Minibinder design against a bacterial divergent 4Fe-4S mono-cluster domain-containing protein

Target sequence: MPTRLQSYEAPGITVTFDPTVCTHSAVCLRGLPAVFDVRRKRWIHAEAASADEVAAQVARCPSGALQVVREPQAD

Starting binder sequence: SPAAIARKTTSIIMKMAQAKEEMPDDKADALIKELSPLYDRYMKWLNKNAGPDGKVKPASEVDKDDYKDLIDIHKGMKKLKRKYIGGAADDDNS

Predicted complex (target, then binder):
Amino acid sequence: MPTRLQSYEAPGITVTFDPTVCTHSAVCLRGLPAVFDVRRKRWIHAEAASADEVAAQVARCPSGALQVVREPQAD
Amino acid sequence: SPAAIARKTTSIIMKMAQAKEEMPDDKADALIKELSPLYDRYMKWLNKNAGPDGKVKPASEVDKDDYKDLIDIHKGMKKLKRKYIGGAADDDNS
Repeated sequence: MPTRLQSYEAPGITVTFDPTVCTHSAVCLRGLPAVFDVRRKRWIHAEAASADEVAAQVARCPSGALQVVREPQAD
Repeated sequence: SPAAIARKTTSIIMKMAQAKEEMPDDKADALIKELSPLYDRYMKWLNKNAGPDGKVKPASEVDKDDYKDLIDIHKGMKKLKRKYIGGAADDDNS
């Protein structure tokens, strides 16, 4: 069931997920479980860690299915 | 191999994660209730049998009881996908 790019917004950062790219390694689920947790209806809570922590974990995604868009926060 | 079964298991979990965002809240809650214990078992399995980069140990390094546990987890995940998402053909393609 292919889906479009999904977006999960938080202050200063948005996480996008492309399920067609995912290689299913579970790296993010294990690495930052406060943010990436399938036991919730919305499985990514990008607000659950700092933007720097989220970005660092997303960079470890081996397939590139997760990406971040950094947004300037209201000053 | 354990790596292949784990990859398939994570694939099923991710399909359910995406699908439940589109479900009515009652159905999503029911899925989450059944998924949670299997997910907890699977995360424990991965923490024991895979590195932080997601690389699962070769079959020679996975305890026989752990490998049986992974197979049981995988079967449970396939059953949940079939129950909540449907599409029996997807479950049978692996």

The structures and binding effects described here are plausible, but all are computed predictions and none has been measured.

Round 1 swaps the binder's serine 36 to alanine and aspartate 40 to asparagine. The predicted binding outlook is neutral, so the starting design remains the template, the best design so far. Both positions face the target's Arg39 from helix 2. Ala36 touches it as serine does, and Asn40 replaces a salt bridge with a hydrogen bond, which suggests that a neutral polar partner can suffice.

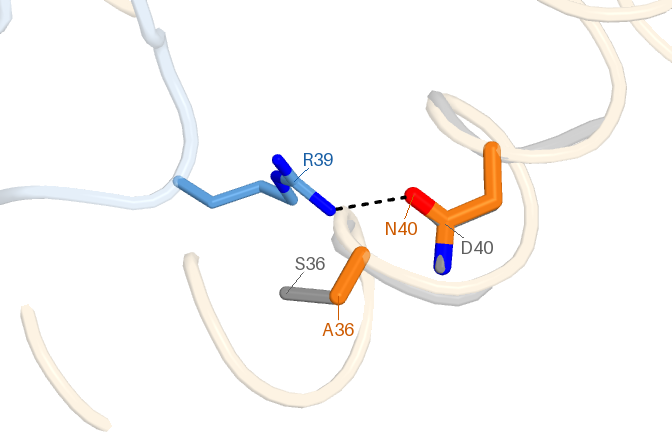
Serine 36 to alanine and aspartate 40 to asparagine beside target Arg39, with old side chains gray, new ones orange and target residues blue. In every panel, a dashed line is a polar contact in that particular model; a bond that most other predictions lack is treated as absent in the text.

Round 2 swaps serine 11 to alanine, lysine 20 to isoleucine, leucine 35 to valine and proline 52 to asparagine. Predicted binding is preserved, and the template stays. Ile20, on helix 1, cannot make lysine's hydrogen bonds to the target backbone at Val38, Arg40 and Lys41, but still leans against Lys41. Those bonds appear dispensable, as does the one from the binder's Pro52 backbone to target Arg60.

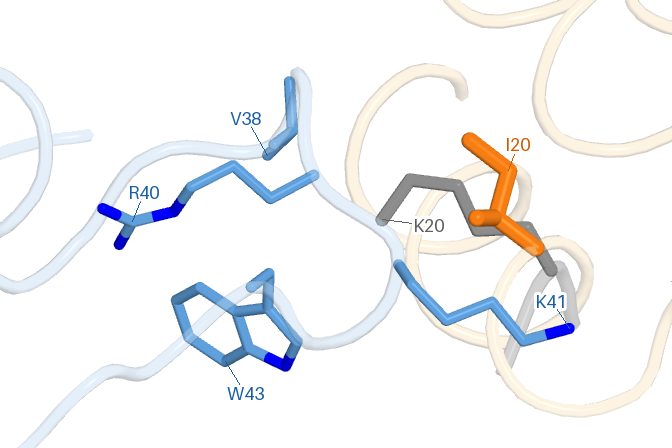
Lysine 20 to isoleucine, with target Val38, Arg40, Lys41 and Trp43.

Round 3 swaps aspartate 25 to asparagine, leucine 46 to tyrosine, alanine 50 to valine and proline 52 to arginine. Following these swaps, modelled binding is essentially unaltered, and none is kept. Tyr46 reaches the target's Ala26 and hydrogen-bonds to its Val27 backbone. Meanwhile the binder's Asn47 loses its hydrogen bond to target Arg30, and Asn25 holds target Lys41 by a hydrogen bond instead of a salt bridge. Gains and losses may cancel.

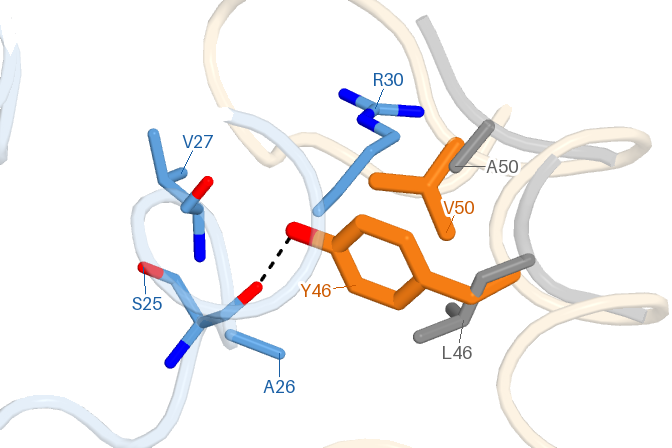
Leucine 46 to tyrosine and alanine 50 to valine, with target Ala26, Val27 and Arg30.

Round 4 assesses serine 11 to lysine and methionine 43 to isoleucine. The binder is predicted to perform like the template, which is retained. Lys11 lies against the target's His24, as serine does. The shorter Ile43 only grazes target Leu29, where methionine rests on it, so that contact seems to matter little.

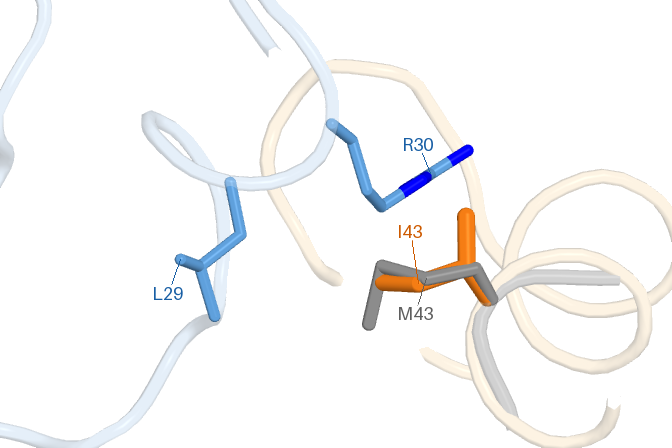
Methionine 43 to isoleucine, with target Leu29 and Arg30.

Round 5 swaps alanine 17 to phenylalanine, alanine 19 to serine, glutamate 21 to isoleucine and alanine 28 to leucine. Their effect is to reduce predicted binding, and they are dropped. The complex cannot be placed reliably, so the new contacts are unknown. In the template, Ala17 sits against the target's Val38 and Trp43, and Ala28 against its Lys41. Larger side chains may simply not fit there.

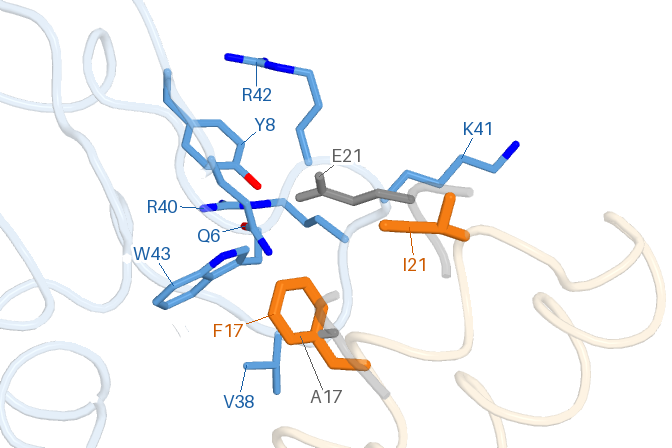
Alanine 17 to phenylalanine and glutamate 21 to isoleucine, with target Tyr8, Val38, Arg42 and Trp43.

Round 6 alters the binder with threonine 10 to lysine, glutamine 18 to histidine, glutamate 21 to aspartate and leucine 46 to isoleucine. Its modelled grip loosens, and the template stands. His18 adds hydrogen bonds to the target's Arg4 backbone and Gln6, but the shorter Asp21 loses target Arg42 and Trp43. Binder positions 10, 11 and 14 all leave target His24, which may outweigh the new bonds.

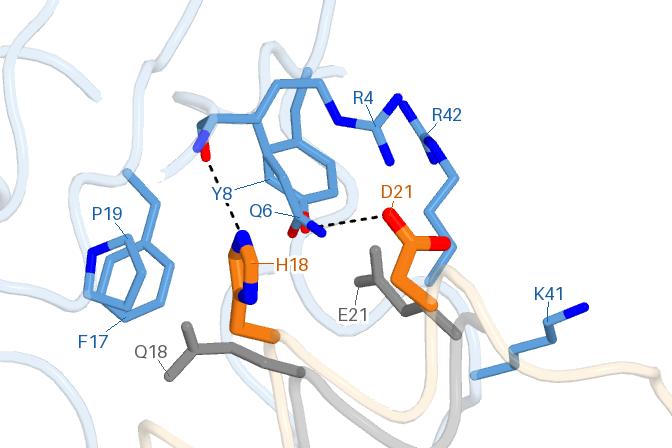
Glutamine 18 to histidine and glutamate 21 to aspartate, with target Arg4, Gln6, Tyr8 and Arg42.

Round 7 swaps arginine 7 to alanine, lysine 20 to tyrosine, glutamate 21 to arginine and alanine 50 to proline. The predicted outlook is negative, and the swaps are discarded. Arg21 keeps a hydrogen bond to the target's Tyr8 but brings positive charge toward its Lys41 and Arg42, probably a poor match. Pro50 loses the backbone hydrogen bond to target Arg30, and the binder's Ala17 parts from target Trp43.

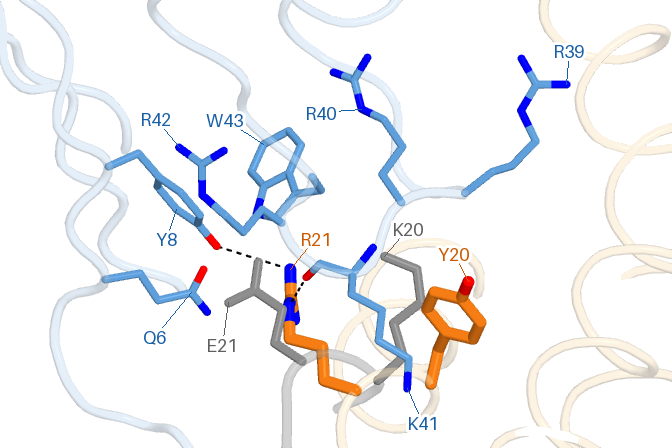
Glutamate 21 to arginine and lysine 20 to tyrosine, with target Tyr8, Arg40, Lys41 and Arg42.

Round 8 swaps glutamine 18 to threonine, aspartate 26 to glutamate, aspartate 29 to lysine and valine 62 to isoleucine. Computed binding holds level, and the template is unchanged. Thr18 touches the target's Phe17 instead of Pro19, apparently an even trade. The other swapped positions make no lasting contact with the target.

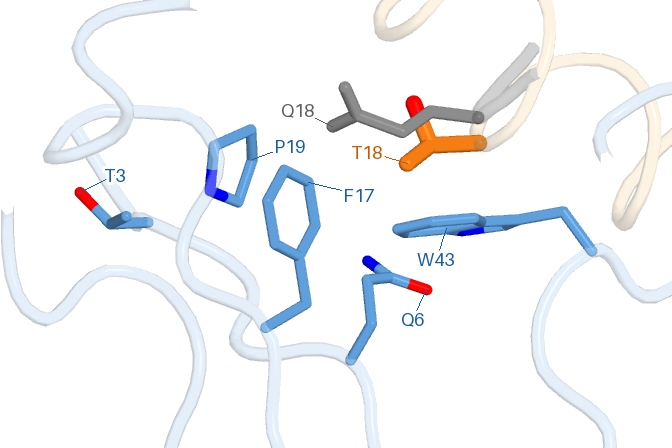
Glutamine 18 to threonine, with target Phe17 and Pro19.

Round 9 swaps glutamine 18 to serine, alanine 19 to glutamate, isoleucine 32 to leucine and proline 52 to lysine. With these in place, predicted binding is about the same, and none carries forward. Leu32 covers the target's Arg39, Arg40 and Lys41 as isoleucine does, so either aliphatic shape seems to suit this stretch. Ser18 exchanges contact with target Pro19 for a hydrogen bond to target Gln6.

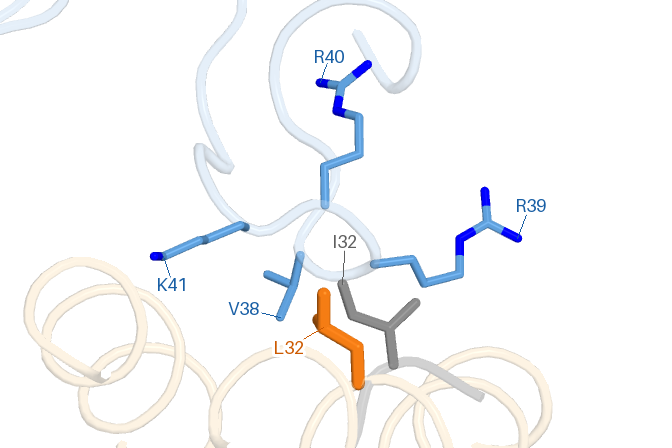
Isoleucine 32 to leucine, with target Arg39, Arg40 and Lys41.

Round 10 assesses lysine 20 to glutamate, glutamate 22 to aspartate, leucine 46 to phenylalanine and alanine 50 to glutamate. The binder is expected to underperform the template and is set aside. Salt bridges do form, from Glu50 to the target's Arg30 and from Glu21 to its Arg42. But Glu20 hardly reaches the target, and hydrogen bonds involving the backbone are lost at target Arg30, Lys41 and Trp43. Opposite charge alone seems insufficient on this basic surface.

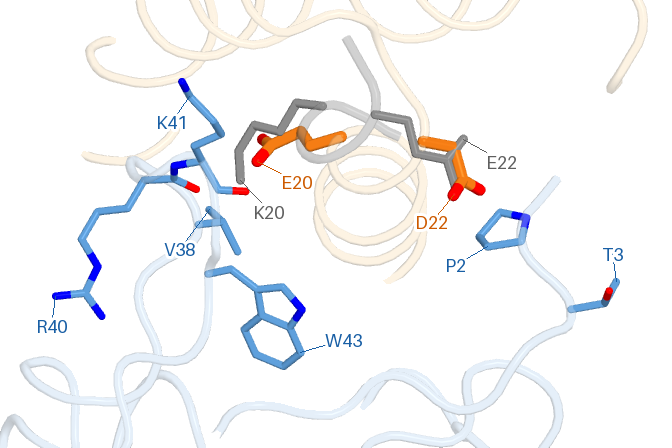
Lysine 20 to glutamate and glutamate 22 to aspartate, with target Val38, Arg40, Lys41 and Trp43.

Round 11 swaps serine 11 to lysine, lysine 20 to isoleucine, glutamate 21 to leucine and serine 36 to alanine. Together they boost predicted binding, and this design becomes the template. Leu21 gives up glutamate's hydrogen bonds to the target's Tyr8 and Trp43 and nestles against its Gln6 and Arg42, while the binder's Gln18 gains a hydrogen bond to target Gln6. The other swaps have each appeared in neutral rounds, which points to Leu21 without isolating it. With Ile20, it may form a nonpolar patch against the carbon chains of target Lys41 and Arg42.

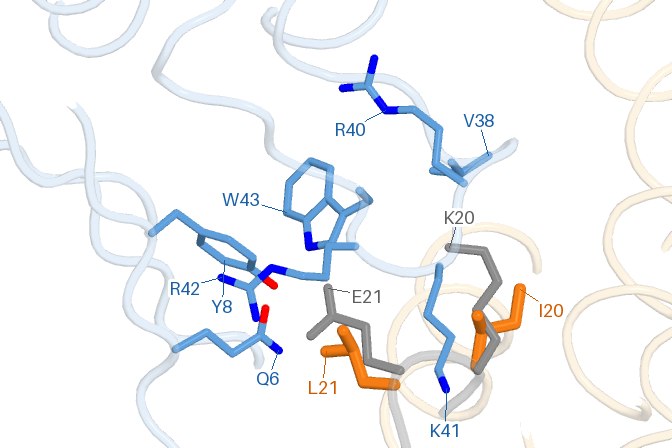
Glutamate 21 to leucine and lysine 20 to isoleucine, with target Gln6, Tyr8, Lys41 and Arg42.

Round 12 changes arginine 7 to glutamine, threonine 10 to valine, isoleucine 20 to aspartate and proline 52 to isoleucine. The binder's predicted hold weakens, so the template stays. Gln7 keeps arginine's hydrogen bond to the target's Thr23 backbone but loses its His24, and Val10 loses target Ala26. Asp20 still touches target Lys41, though with less nonpolar surface. Any of these could contribute.

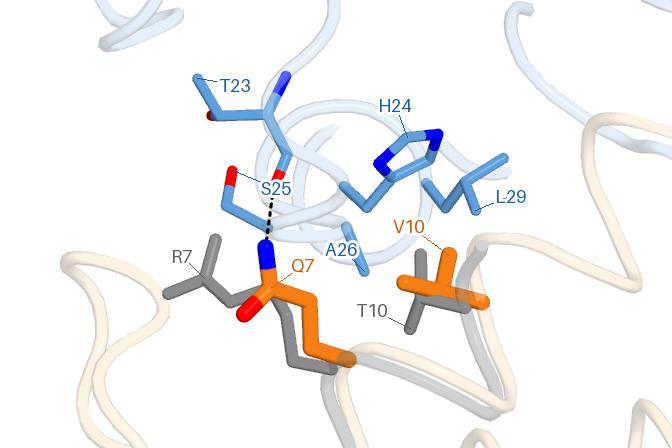
Threonine 10 to valine and arginine 7 to glutamine, with target Thr23, His24 and Ala26.

Round 13 swaps arginine 7 to methionine, glutamine 18 to asparagine, isoleucine 32 to phenylalanine and alanine 50 to asparagine. The computed outlook is unfavorable, and nothing is kept. Met7 stays on the target's His24 but cannot reproduce the hydrogen bond to its Thr23. Phe32 reaches target Lys41, yet the binder's Ala36 comes away from target Arg39, perhaps displaced by the ring. The backbone at binder positions 50 and 51 also releases target Arg30.

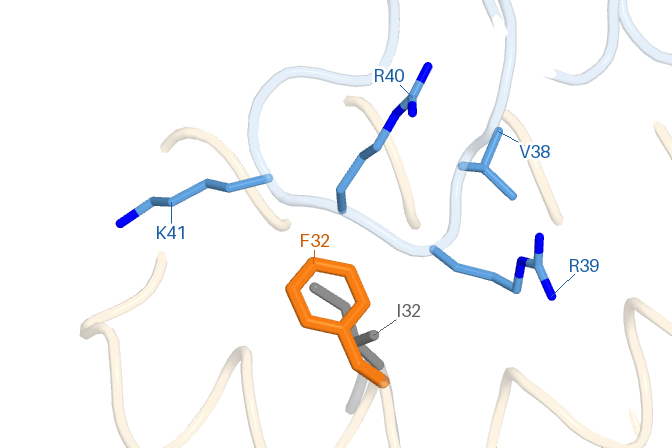
Isoleucine 32 to phenylalanine, with target Arg39, Arg40 and Lys41.

Round 14 swaps alanine 17 to serine and leucine 21 to phenylalanine. Predicted binding is impaired, and the template is retained. Ser17 keeps the target's Val38 but loses its Trp43, and a hydroxyl plausibly suits this nonpolar spot poorly. Phe21 keeps target Arg42 but loses target Gln6, hinting that shape matters here as well as hydrophobicity.

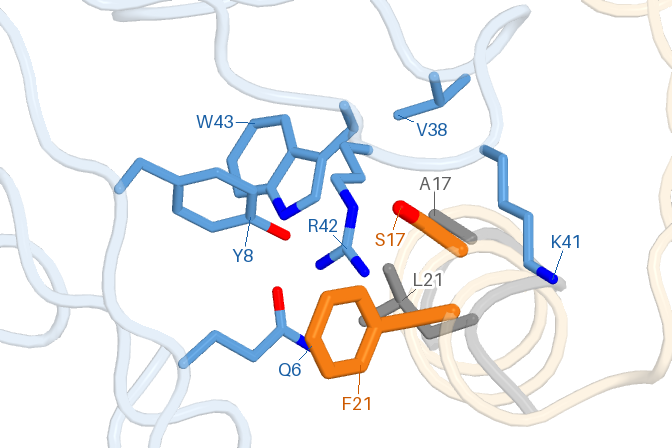
Leucine 21 to phenylalanine and alanine 17 to serine, with target Gln6, Val38, Arg42 and Trp43.

Round 15 swaps glutamine 18 to tyrosine, aspartate 29 to lysine, methionine 43 to isoleucine and tyrosine 84 to phenylalanine. Following these, modelled binding is enhanced, and the design becomes the template. Tyr18 gives up the hydrogen bond to the target's Gln6 and spreads its ring over target Pro2, Phe17 and Pro19, surfaces that suit an aromatic. The binder's Ile20 gains a backbone hydrogen bond to target Lys41. Ile43 only brushes the target and Lys29 and Phe84 stay clear, making Tyr18 the likeliest contributor, though unproven.

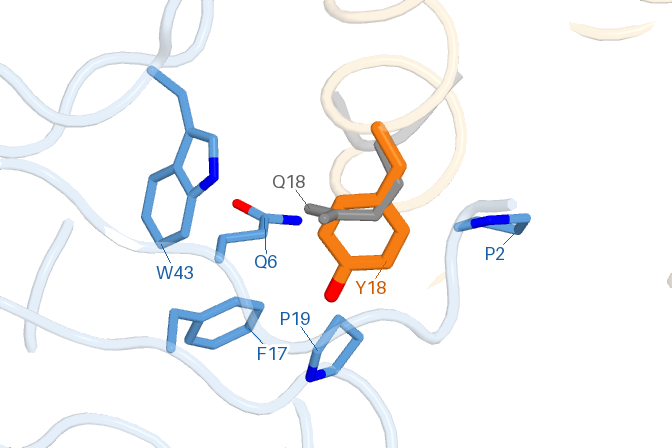
Glutamine 18 to tyrosine, with target Pro2, Phe17 and Pro19.

Round 16 assesses tyrosine 18 to glutamine, leucine 21 to glutamate, glycine 87 to proline and alanine 89 to aspartate. The binder is predicted to fall short of the template, which stands. Gln18 merely skims the target's Phe17 and Pro19, while Glu21 recovers its hydrogen bond to target Tyr8. Positions 87 and 89 lie off the interface, so the result supports Tyr18 and Leu21 as a pair without separating them.

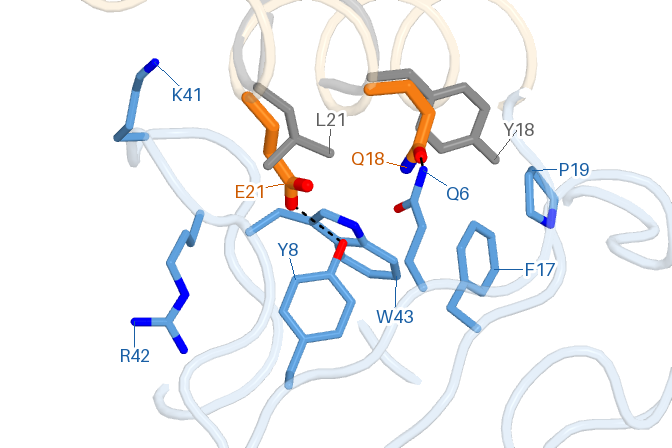
Leucine 21 to glutamate and tyrosine 18 to glutamine, with target Tyr8, Phe17, Pro19 and Arg42.

Round 17 swaps tyrosine 42 to histidine and aspartate 65 to lysine. What they do is raise predicted binding, and both enter the template. Neither position, on helices 2 and 3, has a lasting target contact before or after. Elsewhere, the binder's Arg7 regains the target's Thr23 backbone and His24, and its Tyr39 reaches target Leu29. The effect may be indirect, and the contacts do not show how it arises.

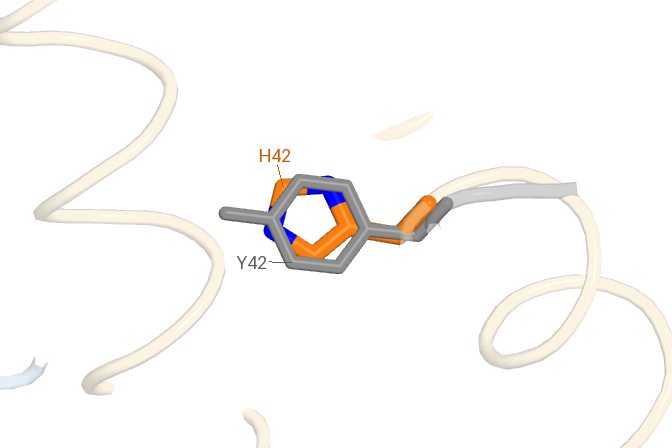
Tyrosine 42 to histidine, with no target residue near enough to draw.

Round 18 alters the binder with arginine 7 to tyrosine, aspartate 25 to asparagine, isoleucine 43 to leucine and aspartate 53 to methionine. Its predicted grip loosens greatly, and the template stays. Tyr7 loses the hydrogen bond to the target's Thr23 and scarcely meets its His24. Asn25 loses the salt bridge to target Lys41 and, unlike in round 3, forms no hydrogen bond in its place. Leu43 and Met53 remain marginal, so losing both anchors is a plausible cause.

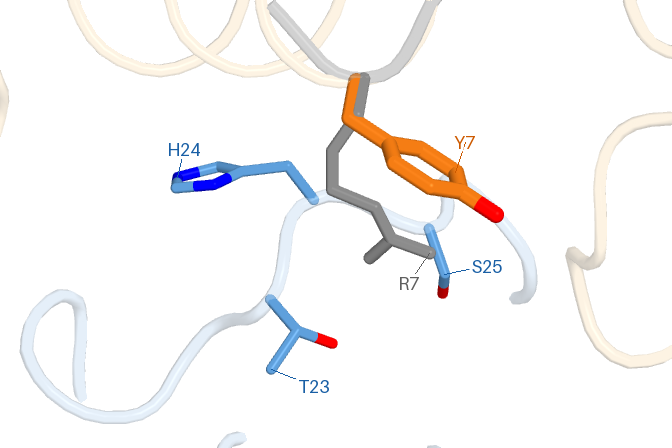
Arginine 7 to tyrosine, with target Thr23, His24 and Ser25.

The best design overall is the template from round 17, which carries the swaps of rounds 11, 15 and 17. It is predicted to bind far better than the starting design, and its interface is modelled with confidence.

Final binder sequence: SPAAIARKTTKIIMKMAYAILEMPDDKAKALIKELAPLYDRHIKWLNKNAGPDGKVKPASEVDKKDYKDLIDIHKGMKKLKRKFIGGAADDDNS

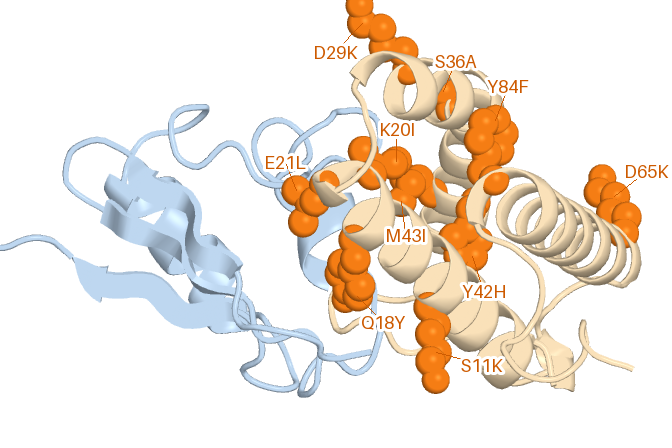
The whole final complex, with the target pale blue, the binder pale orange and side chains that differ from the start as orange spheres.

Against this target, the predictions favor a binder whose first helix offers well-fitted nonpolar side chains: Tyr18 over the target's Phe17 and Pro19, Ile20 against its Lys41 and Leu21 against its Arg42. A small Ala17 suits target Val38 and Trp43. Around target His24 they favor Thr10, Met14 and Arg7, which also bonds to the target's Thr23 backbone. On helix 2, Asp25 pairs with target Lys41, an aliphatic residue at 32 covers target Arg39 and Arg40, and a polar or acidic residue at 40 meets target Arg39. The binder's Asn47 and its backbone at 46, 50 and 51 hold target Arg30. Binder positions 11, 36, 43 and 52 look tolerant.

The predictions disfavor replacing the binder's Arg7, Thr10 or Ala17, putting an acid at 20 or a charge at 21, and placing phenylalanine at 21 or 32, although each was tried only alongside other swaps. Extra hydrogen bonds or salt bridges appear to offer little when they come at the expense of close packing and existing backbone bonds.